# A minibinder against a cupin domain: helix, strands and loops

A phenylalanine projects from a helix near the target's C-terminus, flanked by leucines and positively charged side chains. This helix and the neighbouring strands form the binding site on an (S)-ureidoglycine aminohydrolase cupin domain-containing protein from Pseudomonadota. The binder is a helical miniprotein of 94 residues.

Target sequence: MKEITVDSNPSEAVLKKLGVAHWPTWEKDVSVFPWAFVTTEIALIVEGECEMTPADGGPSTTFKAGDLVVFPNGYKGTWEVKKPLKKQFKHKDGNLVKCALSRFKILKNRLKSNN

Starting binder sequence: GLSDEELSRAFKRDFIAHLVEQQQQPFDAEMLEFINEKKKKYGKDYDRLFDNFLAKVENASPDRLKRLHARAIKLVTAKKPSDAQYNEFLDIAQ

Here is the predicted structure of the unmutated complex.
């Protein structure tokens, strides 16, 4: 499984070139929840502190306000939001609806095989 | 009972609402819960409703896929999506 990458000091030039100011915002209160990325997501952490623990048993990744984080397509893990999170994000590949339907098709077919 | 069009729209709303609840993509366990719950709700129609939605997305034009993706992102990033926001997605997915 590809690893999360963290740039703890992204340059203003990089952020401007990426157009982060125009990206949608996502917020989450202090919580722990499972998550699966079906697209590659790049995010600027605006507020908060988080830890991602991979489902495959690899090392956890922490990130906080100021960090530019890349969540690779196919990463599965558990978010721990330690301080209320605000991020600006963009999906760099894939289609959320198409990918979700494809994953559901695979799982539905497993259910038919077990019957 | 509901017409085929009404059932199809209701199923698509249930699907995108599930993604909104999971704030993008759920794990296998949450997907299994959705499947079992909606098989109870839609009964014999479940497989057809799912397969038709999948086929529409698999055969959609690049522009329609881009619009579907954009609206889905707006929904999953909203704190409490309104009915109007769901309808914008559903109108594209129709």
């Amino acid at each position: 499984m590809k690893e999360i990458t963290v740039d703890s000091n992204p340059s203003e030039a990089v952020l401007k070139k990426l157009g982060v100011a125009h990206w949608p915002t996502w917020e989450k209160d202090v919580s722990v929840f499972p998550w699966a990325f079906v697209t590659t997501e790049i995010a600027l952490i605006v507020e908060g502190e988080c830890e991602m623990t991979p489902a495959d048993g690899g090392p956890s990744t922490t990130f906080k306000a100021g960090d530019l984080v890349v969540f690779p397509n196919g990463y599965k893990g558990t978010w721990e939001v330690k301080k209320p999170l605000k991020k600006q994000f963009k999906h760099k590949d894939g289609n959320l609806v198409k990918c979700a339907l494809s994953r559901f098709k695979i799982l539905k077919n497993r259910l038919k095989s077990n019957n | 009972g509901l017409s085929d069009e009404e059932l199809s729209r209701a199923f698509k709303r249930d699907f995108i609402a599930h993604l909104v609840e999971q704030q993008q993509q759920p794990f296998d366990a949450e997907m299994l819960e959705f499947i079992n719950e909606k098989k109870k709700k839609y009964g014999k129609d479940y497989d057809r409703l799912f397969d038709n939605f999948l086929a529409k997305v698999e055969n959609a034009s690049p522009d329609r896929l881009k619009r579907l993706h954009a609206r889905a992102i707006k929904l999953v990033t909203a704190k409490k999506p309104s009915d109007a926001q769901y309808n914008e997605f559903l109108d594209i997915a129709q």

All structures and binding effects here are computed, not measured. Each step mutates the incumbent, the best design so far, and is judged against it. Mutations always belong to the binder.

## The charged rim and the edge of the strands

Problem 1: Is the D28Q+E58A variant a poorer binder than the starting design?

Solution: No, it is predicted to be equivalent, so the start remains the incumbent. In binder helix 2, D28 forms salt bridges with target R103 and R110, whereas neutral Q28 rests against target L107. In helix 3, E58A removes only a faint contact with target K105. Binder D51 now pairs with that lysine, which may offset the lost bridges.

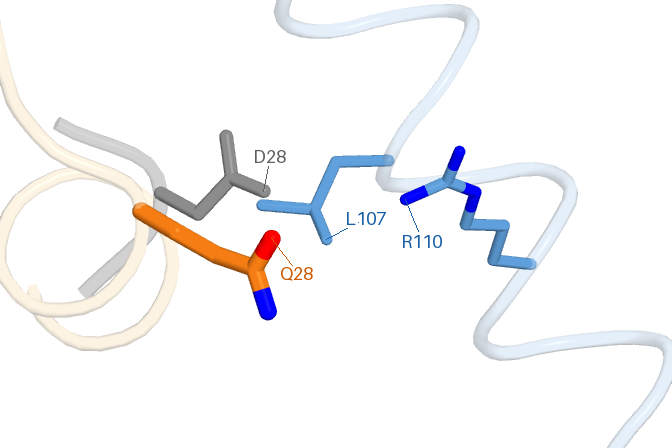
D28Q beside target L107 and R110, with the old binder laid onto the new pose, the old side chain gray, the new one orange and target residues blue. Each close-up shows one of several predicted models, with close polar atoms joined by dashes; the text counts only contacts that most of the models share.

Problem 2: Does F27D+M31E+F50I leave binding better or worse than the incumbent's?

Solution: Worse, by prediction. Binder F27, in a loop, lies against target P34 and W35, while M31 in helix 2 and F50 in helix 3 both meet the target's projecting phenylalanine, F104. The variant cannot be placed reliably. Putting acids against nonpolar surfaces is a plausible cost, but no single mutation can be blamed.

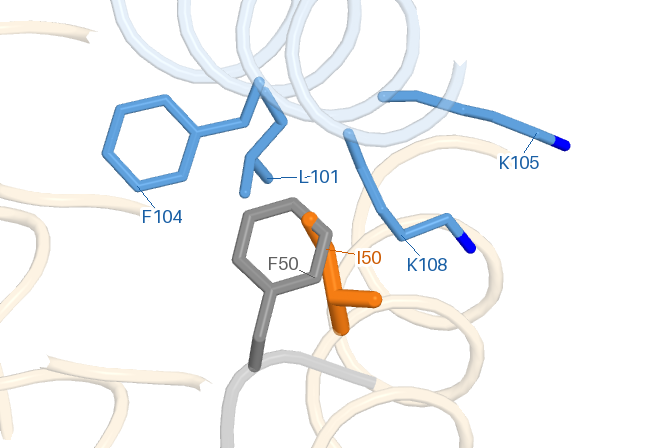
F50I with target L101, F104, K105 and K108.

Problem 3: Would you keep the D28E+H69D+T77K variant or drop it?

Solution: Keep it; predicted binding improves, and it becomes the incumbent. Binder E28 retains the bridge to target R110 but not R103. In helix 4, D69 preserves a hydrogen bond to the backbone of target L96 while leaving target H91. Binder K77 trades threonine's contacts with target W26 and F89 for a hydrogen bond to the backbone of target H22. The whole pose shifts, and the credit belongs to the set.

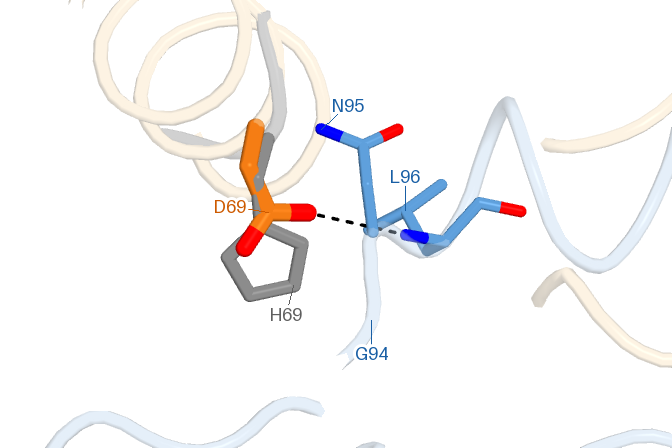
H69D near target G94, N95 and L96, with the old binder laid onto the new pose.

## The face of the target helix

Problem 4: Would M31F be preferred over the incumbent for engaging the target?

Solution: No, the incumbent is expected to bind far better. Binder M31 fits among target R103, F104 and L107, and with phenylalanine no dependable complex emerges. Both side chains are hydrophobic, so shape probably matters: methionine can bend into a space that a rigid ring cannot.

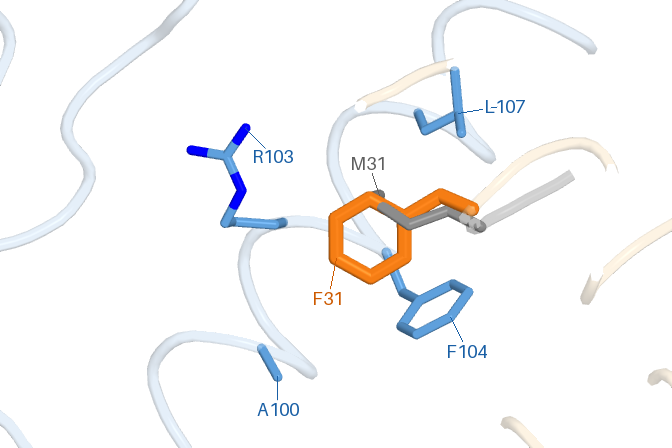
M31F among target A100, R103, F104 and L107.

Problem 5: Is the F50H variant a poorer binder than the incumbent?

Solution: Yes, it is predicted to be poorer. Binder F50 covers target L101, F104 and K105. Histidine adds a hydrogen bond to the backbone of target L101 but loses touch with K105. That bond apparently fails to repay the reduced contact along the helix.

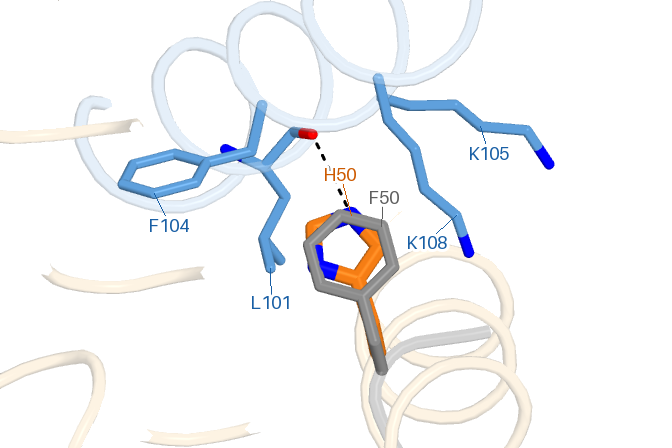
F50H against target L101, F104, K105 and K108.

Problem 6: Can you tell whether F53Y makes binding better or worse?

Solution: Neither; computed binding is about equal, and F53 stays. Either ring at this helix 3 position leans on target V97 and L101. The added hydroxyl finds no target partner, which may explain why it changes so little.

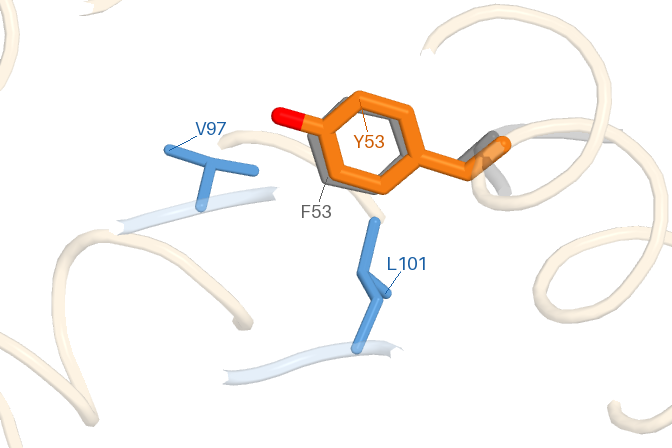
F53Y beside target V97 and L101.

Problem 7: Should F34Y+D47P+E58I be kept or dropped?

Solution: Drop it; predicted binding suffers greatly. In the incumbent, F34 touches target F104, D47 pairs with target K108, and E58 grazes target K98. The variant has no trustworthy placement. Proline removes the charge needed for the salt bridge and may distort helix 3, though its effect cannot be separated from the others.

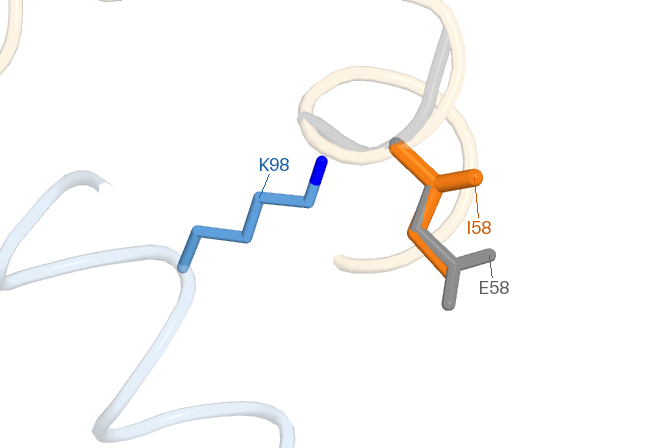
E58I near target K98, with the variant laid onto the earlier design's pose.

Problem 8: Would F15N be preferred over the incumbent?

Solution: No, modelled binding is far better for the incumbent. From binder helix 1, F15 reaches a hydrophobic patch made of target A100, L101 and F104. Short, polar asparagine makes no lasting contact there, and binder Q23 and Q24 lose contacts with the target strands. Leaving the patch uncovered seems to unsettle the wider interface.

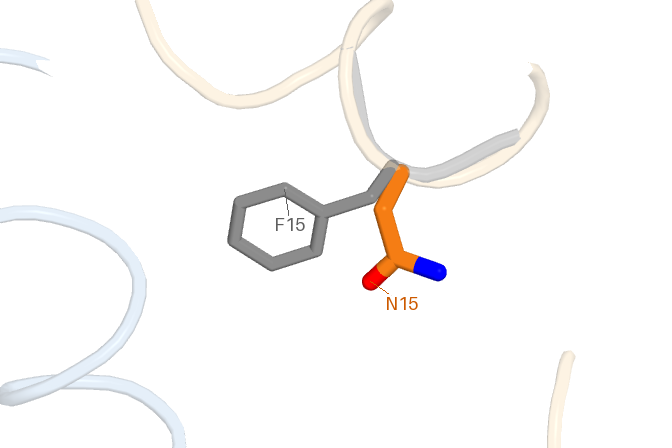
F15N, with the old binder laid onto the new pose and no target residue near enough to draw.

## Between the aromatic strands and the helix

Problem 9: Is the F27T variant a poorer binder than the incumbent?

Solution: No, it is predicted to bind far better and becomes the incumbent. Binder F27 spreads over target W26, K28, F33 and W35, while threonine touches only F33. In exchange, binder Q25 gains a backbone hydrogen bond to target W26, binder E30 pairs with target K28, and binder L68 meets target V97. The bulky ring may have kept its neighbours from settling against the target.

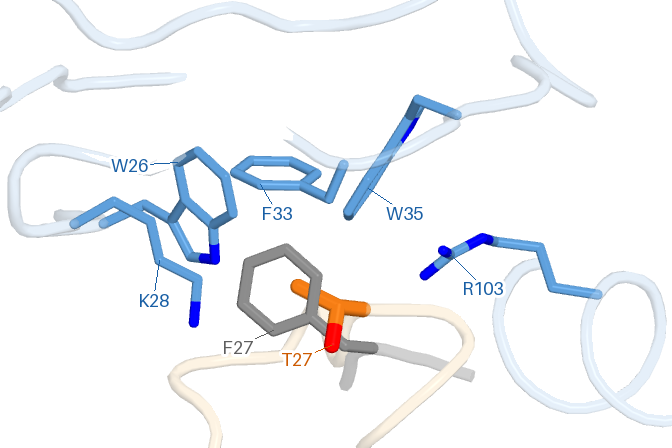
F27T with target W26, K28, F33, W35 and R103.

Problem 10: Does H18N+M31S leave the binder holding the target better or worse?

Solution: Far worse, in the prediction. Binder H18, in helix 1, rests on target F104, which asparagine scarcely reaches. Binder S31 still meets F104 but lacks methionine's contacts with target R103 and L107. Both mutations shorten side chains around the same ring, probably loosening the fit, and their shares of the loss are unknown.

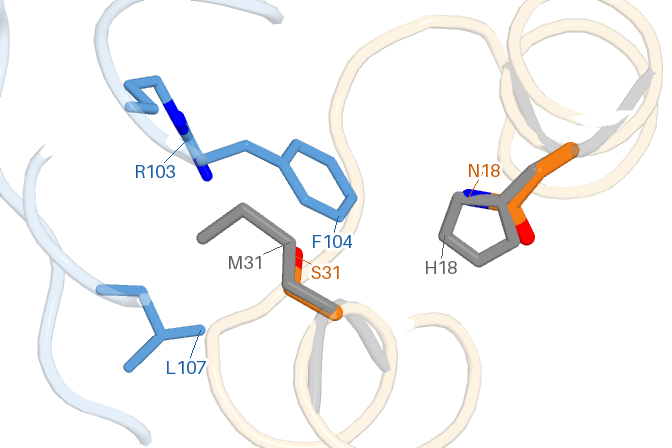
M31S and H18N around target R103, F104 and L107.

Problem 11: Would you keep Q22N+F50Y or drop it?

Solution: Keep it; computed binding improves, making this the incumbent. At the end of helix 1, residue 22 only brushes target W26 in either form. Binder Y50 keeps the ring's contacts with target L101, F104 and K105 and adds hydrogen bonds to the backbone of L101 and K105. Polar bonding without lost packing is a plausible benefit, but Q22N may also contribute.

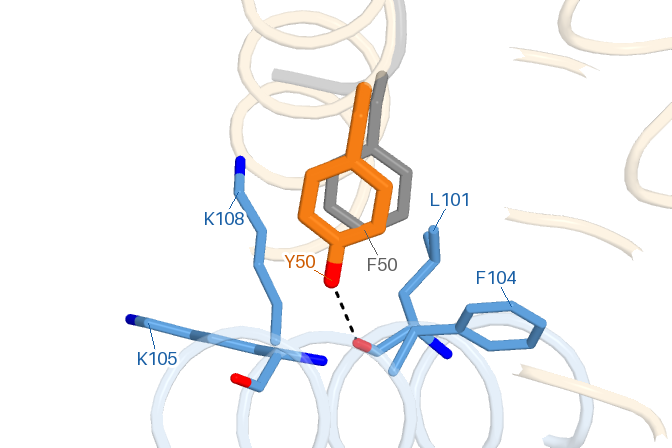
F50Y against target L101, F104, K105 and K108.

Problem 12: Is F15L preferable to the incumbent for engaging the target?

Solution: No; neither is predicted to bind better, so F15 stays. Leucine gives up target A100 but still covers L101 and F104. Set beside the asparagine result, this suggests that the position needs hydrophobic bulk, which need not be aromatic.

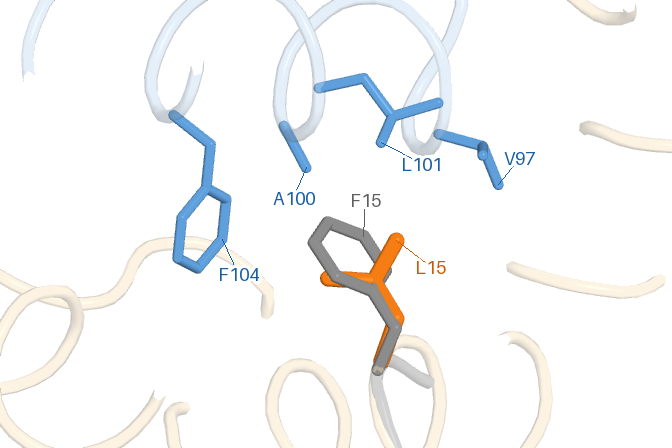
F15L with target V97, A100, L101 and F104.

## The binder loop and its flanking helices

Problem 13: Is L19R+Q25V+L68R a poorer binder than the incumbent?

Solution: Yes, far poorer by prediction. Binder L19 and L68 sit against target A100 and V97 respectively, small nonpolar residues ill suited to arginine. Loop residue Q25 lies among target W26, W35 and F89 and hydrogen-bonds to target E41 and K87, which valine's side chain cannot do. No reliable arrangement is found for the variant, and any of these mutations could be responsible.

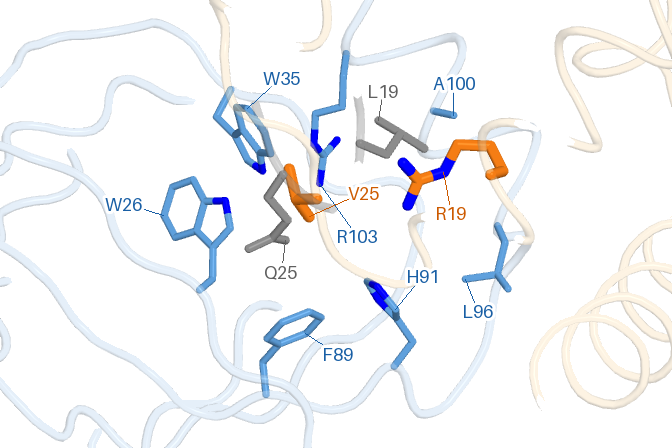
Q25V and L19R with target W26, W35, F89, H91, L96, A100 and R103.

Problem 14: Does Q24G leave binding better or worse than the incumbent's?

Solution: Better, as modelled, and the variant takes over as incumbent. Binder Q24 contacts target P24, F89 and L96, whereas glycine only skims L96. Binder K77 gains contact with target P24, and binder A72 loses target L96. These contacts do not readily explain the gain; glycine may let the loop adopt a less strained shape.

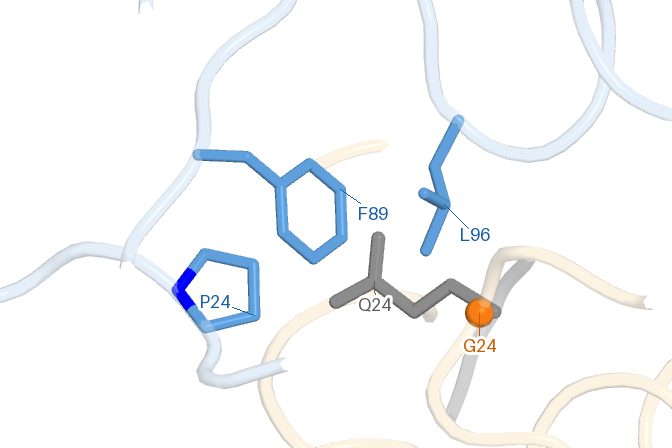
Q24G near target P24, F89 and L96.

Problem 15: Would you keep F15Y or drop it?

Solution: Either way; predicted binding hardly shifts, and the incumbent stands. Tyrosine covers target A100, L101 and F104 as phenylalanine does, adding hydrogen bonds to the backbone of A100 and L101. Those bonds may merely repay the cost of taking the hydroxyl out of water.

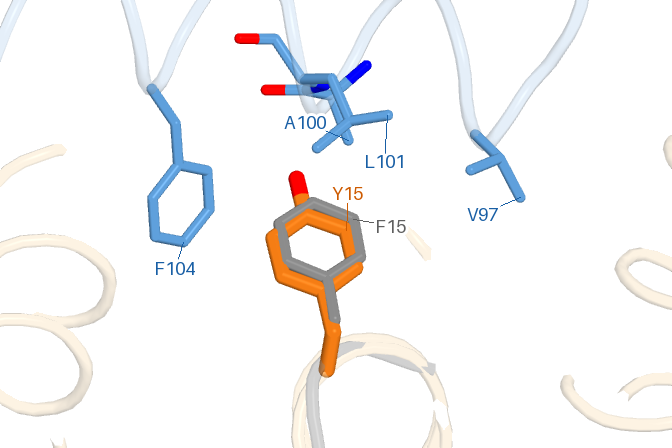
F15Y beside target V97, A100, L101 and F104.

Problem 16: Would Q23R be preferred over the incumbent?

Solution: No; they are expected to bind about equally, so Q23 stays. This loop glutamine lies along target W26 and E27 and hydrogen-bonds to the backbone of E27. Arginine keeps the tryptophan contact and forms a salt bridge with E27 instead, apparently an even exchange.

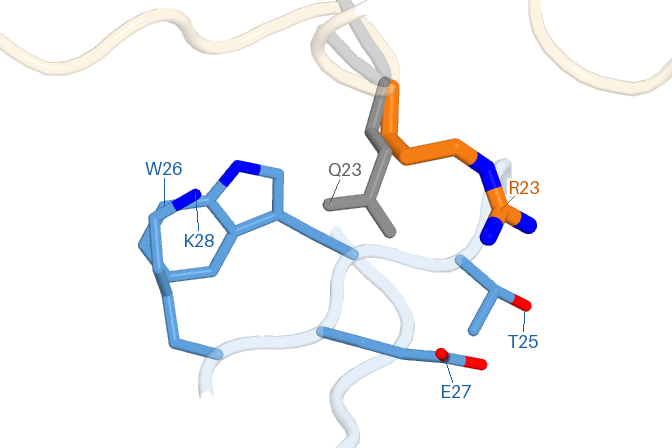
Q23R along target T25, W26, E27 and K28.

Problem 17: Is the Y50E variant a poorer binder than the incumbent?

Solution: No, it is computed to be equivalent, and Y50 stays. Glutamate gives up tyrosine's contacts with target L101, F104 and K105, backbone hydrogen bonds included, but forms a salt bridge with target K108. The position borders both nonpolar and basic surface, so charge pairing seems able to stand in for ring packing.

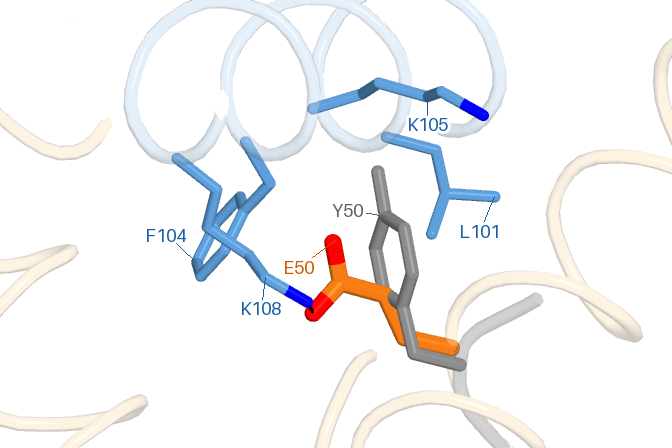
Y50E with target L101, F104, K105 and K108.

## The whole interface

The best design overall is the incumbent from step 14. It carries Q22N+Q24G+F27T+D28E+F50Y+H69D+T77K and is predicted to bind far better than the start, with a confidently modelled interface.

Final binder sequence: GLSDEELSRAFKRDFIAHLVENQGQPTEAEMLEFINEKKKKYGKDYDRLYDNFLAKVENASPDRLKRLDARAIKLVKAKKPSDAQYNEFLDIAQ

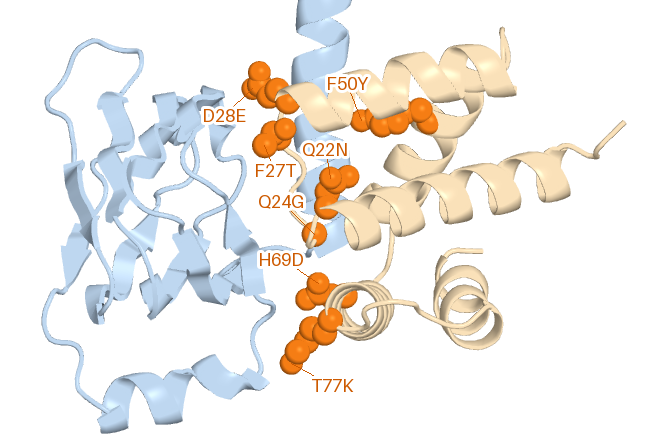
The final complex, with the target pale blue, the binder pale orange and side chains that differ from the start as orange spheres.

On the target helix, the predictions favor close, largely hydrophobic cover of A100, L101 and F104. Binder position 15 accepts phenylalanine, leucine or tyrosine, and position 53 either phenylalanine or tyrosine. Position 31 does best with flexible methionine, which joins binder H18 and F34 around target F104. Position 50 can use tyrosine for packing and hydrogen bonds, or glutamate for charge pairing. Around the rim, binder E28, E30, D47 and D51 meet the target's basic R110, K28 and K108, although no step tests those acids singly.

At the target strands, the predictions favor small binder residues, G24 and T27, on either side of Q25, which reaches target E41 and K87. They disfavor asparagine at binder position 15, phenylalanine at 27 or 31, and histidine at 50. Less certainly, because the mutations come in groups, they argue against shortening H18 and M31, putting proline at 47, replacing Q25 with valine, or setting arginines against the target's V97 and A100.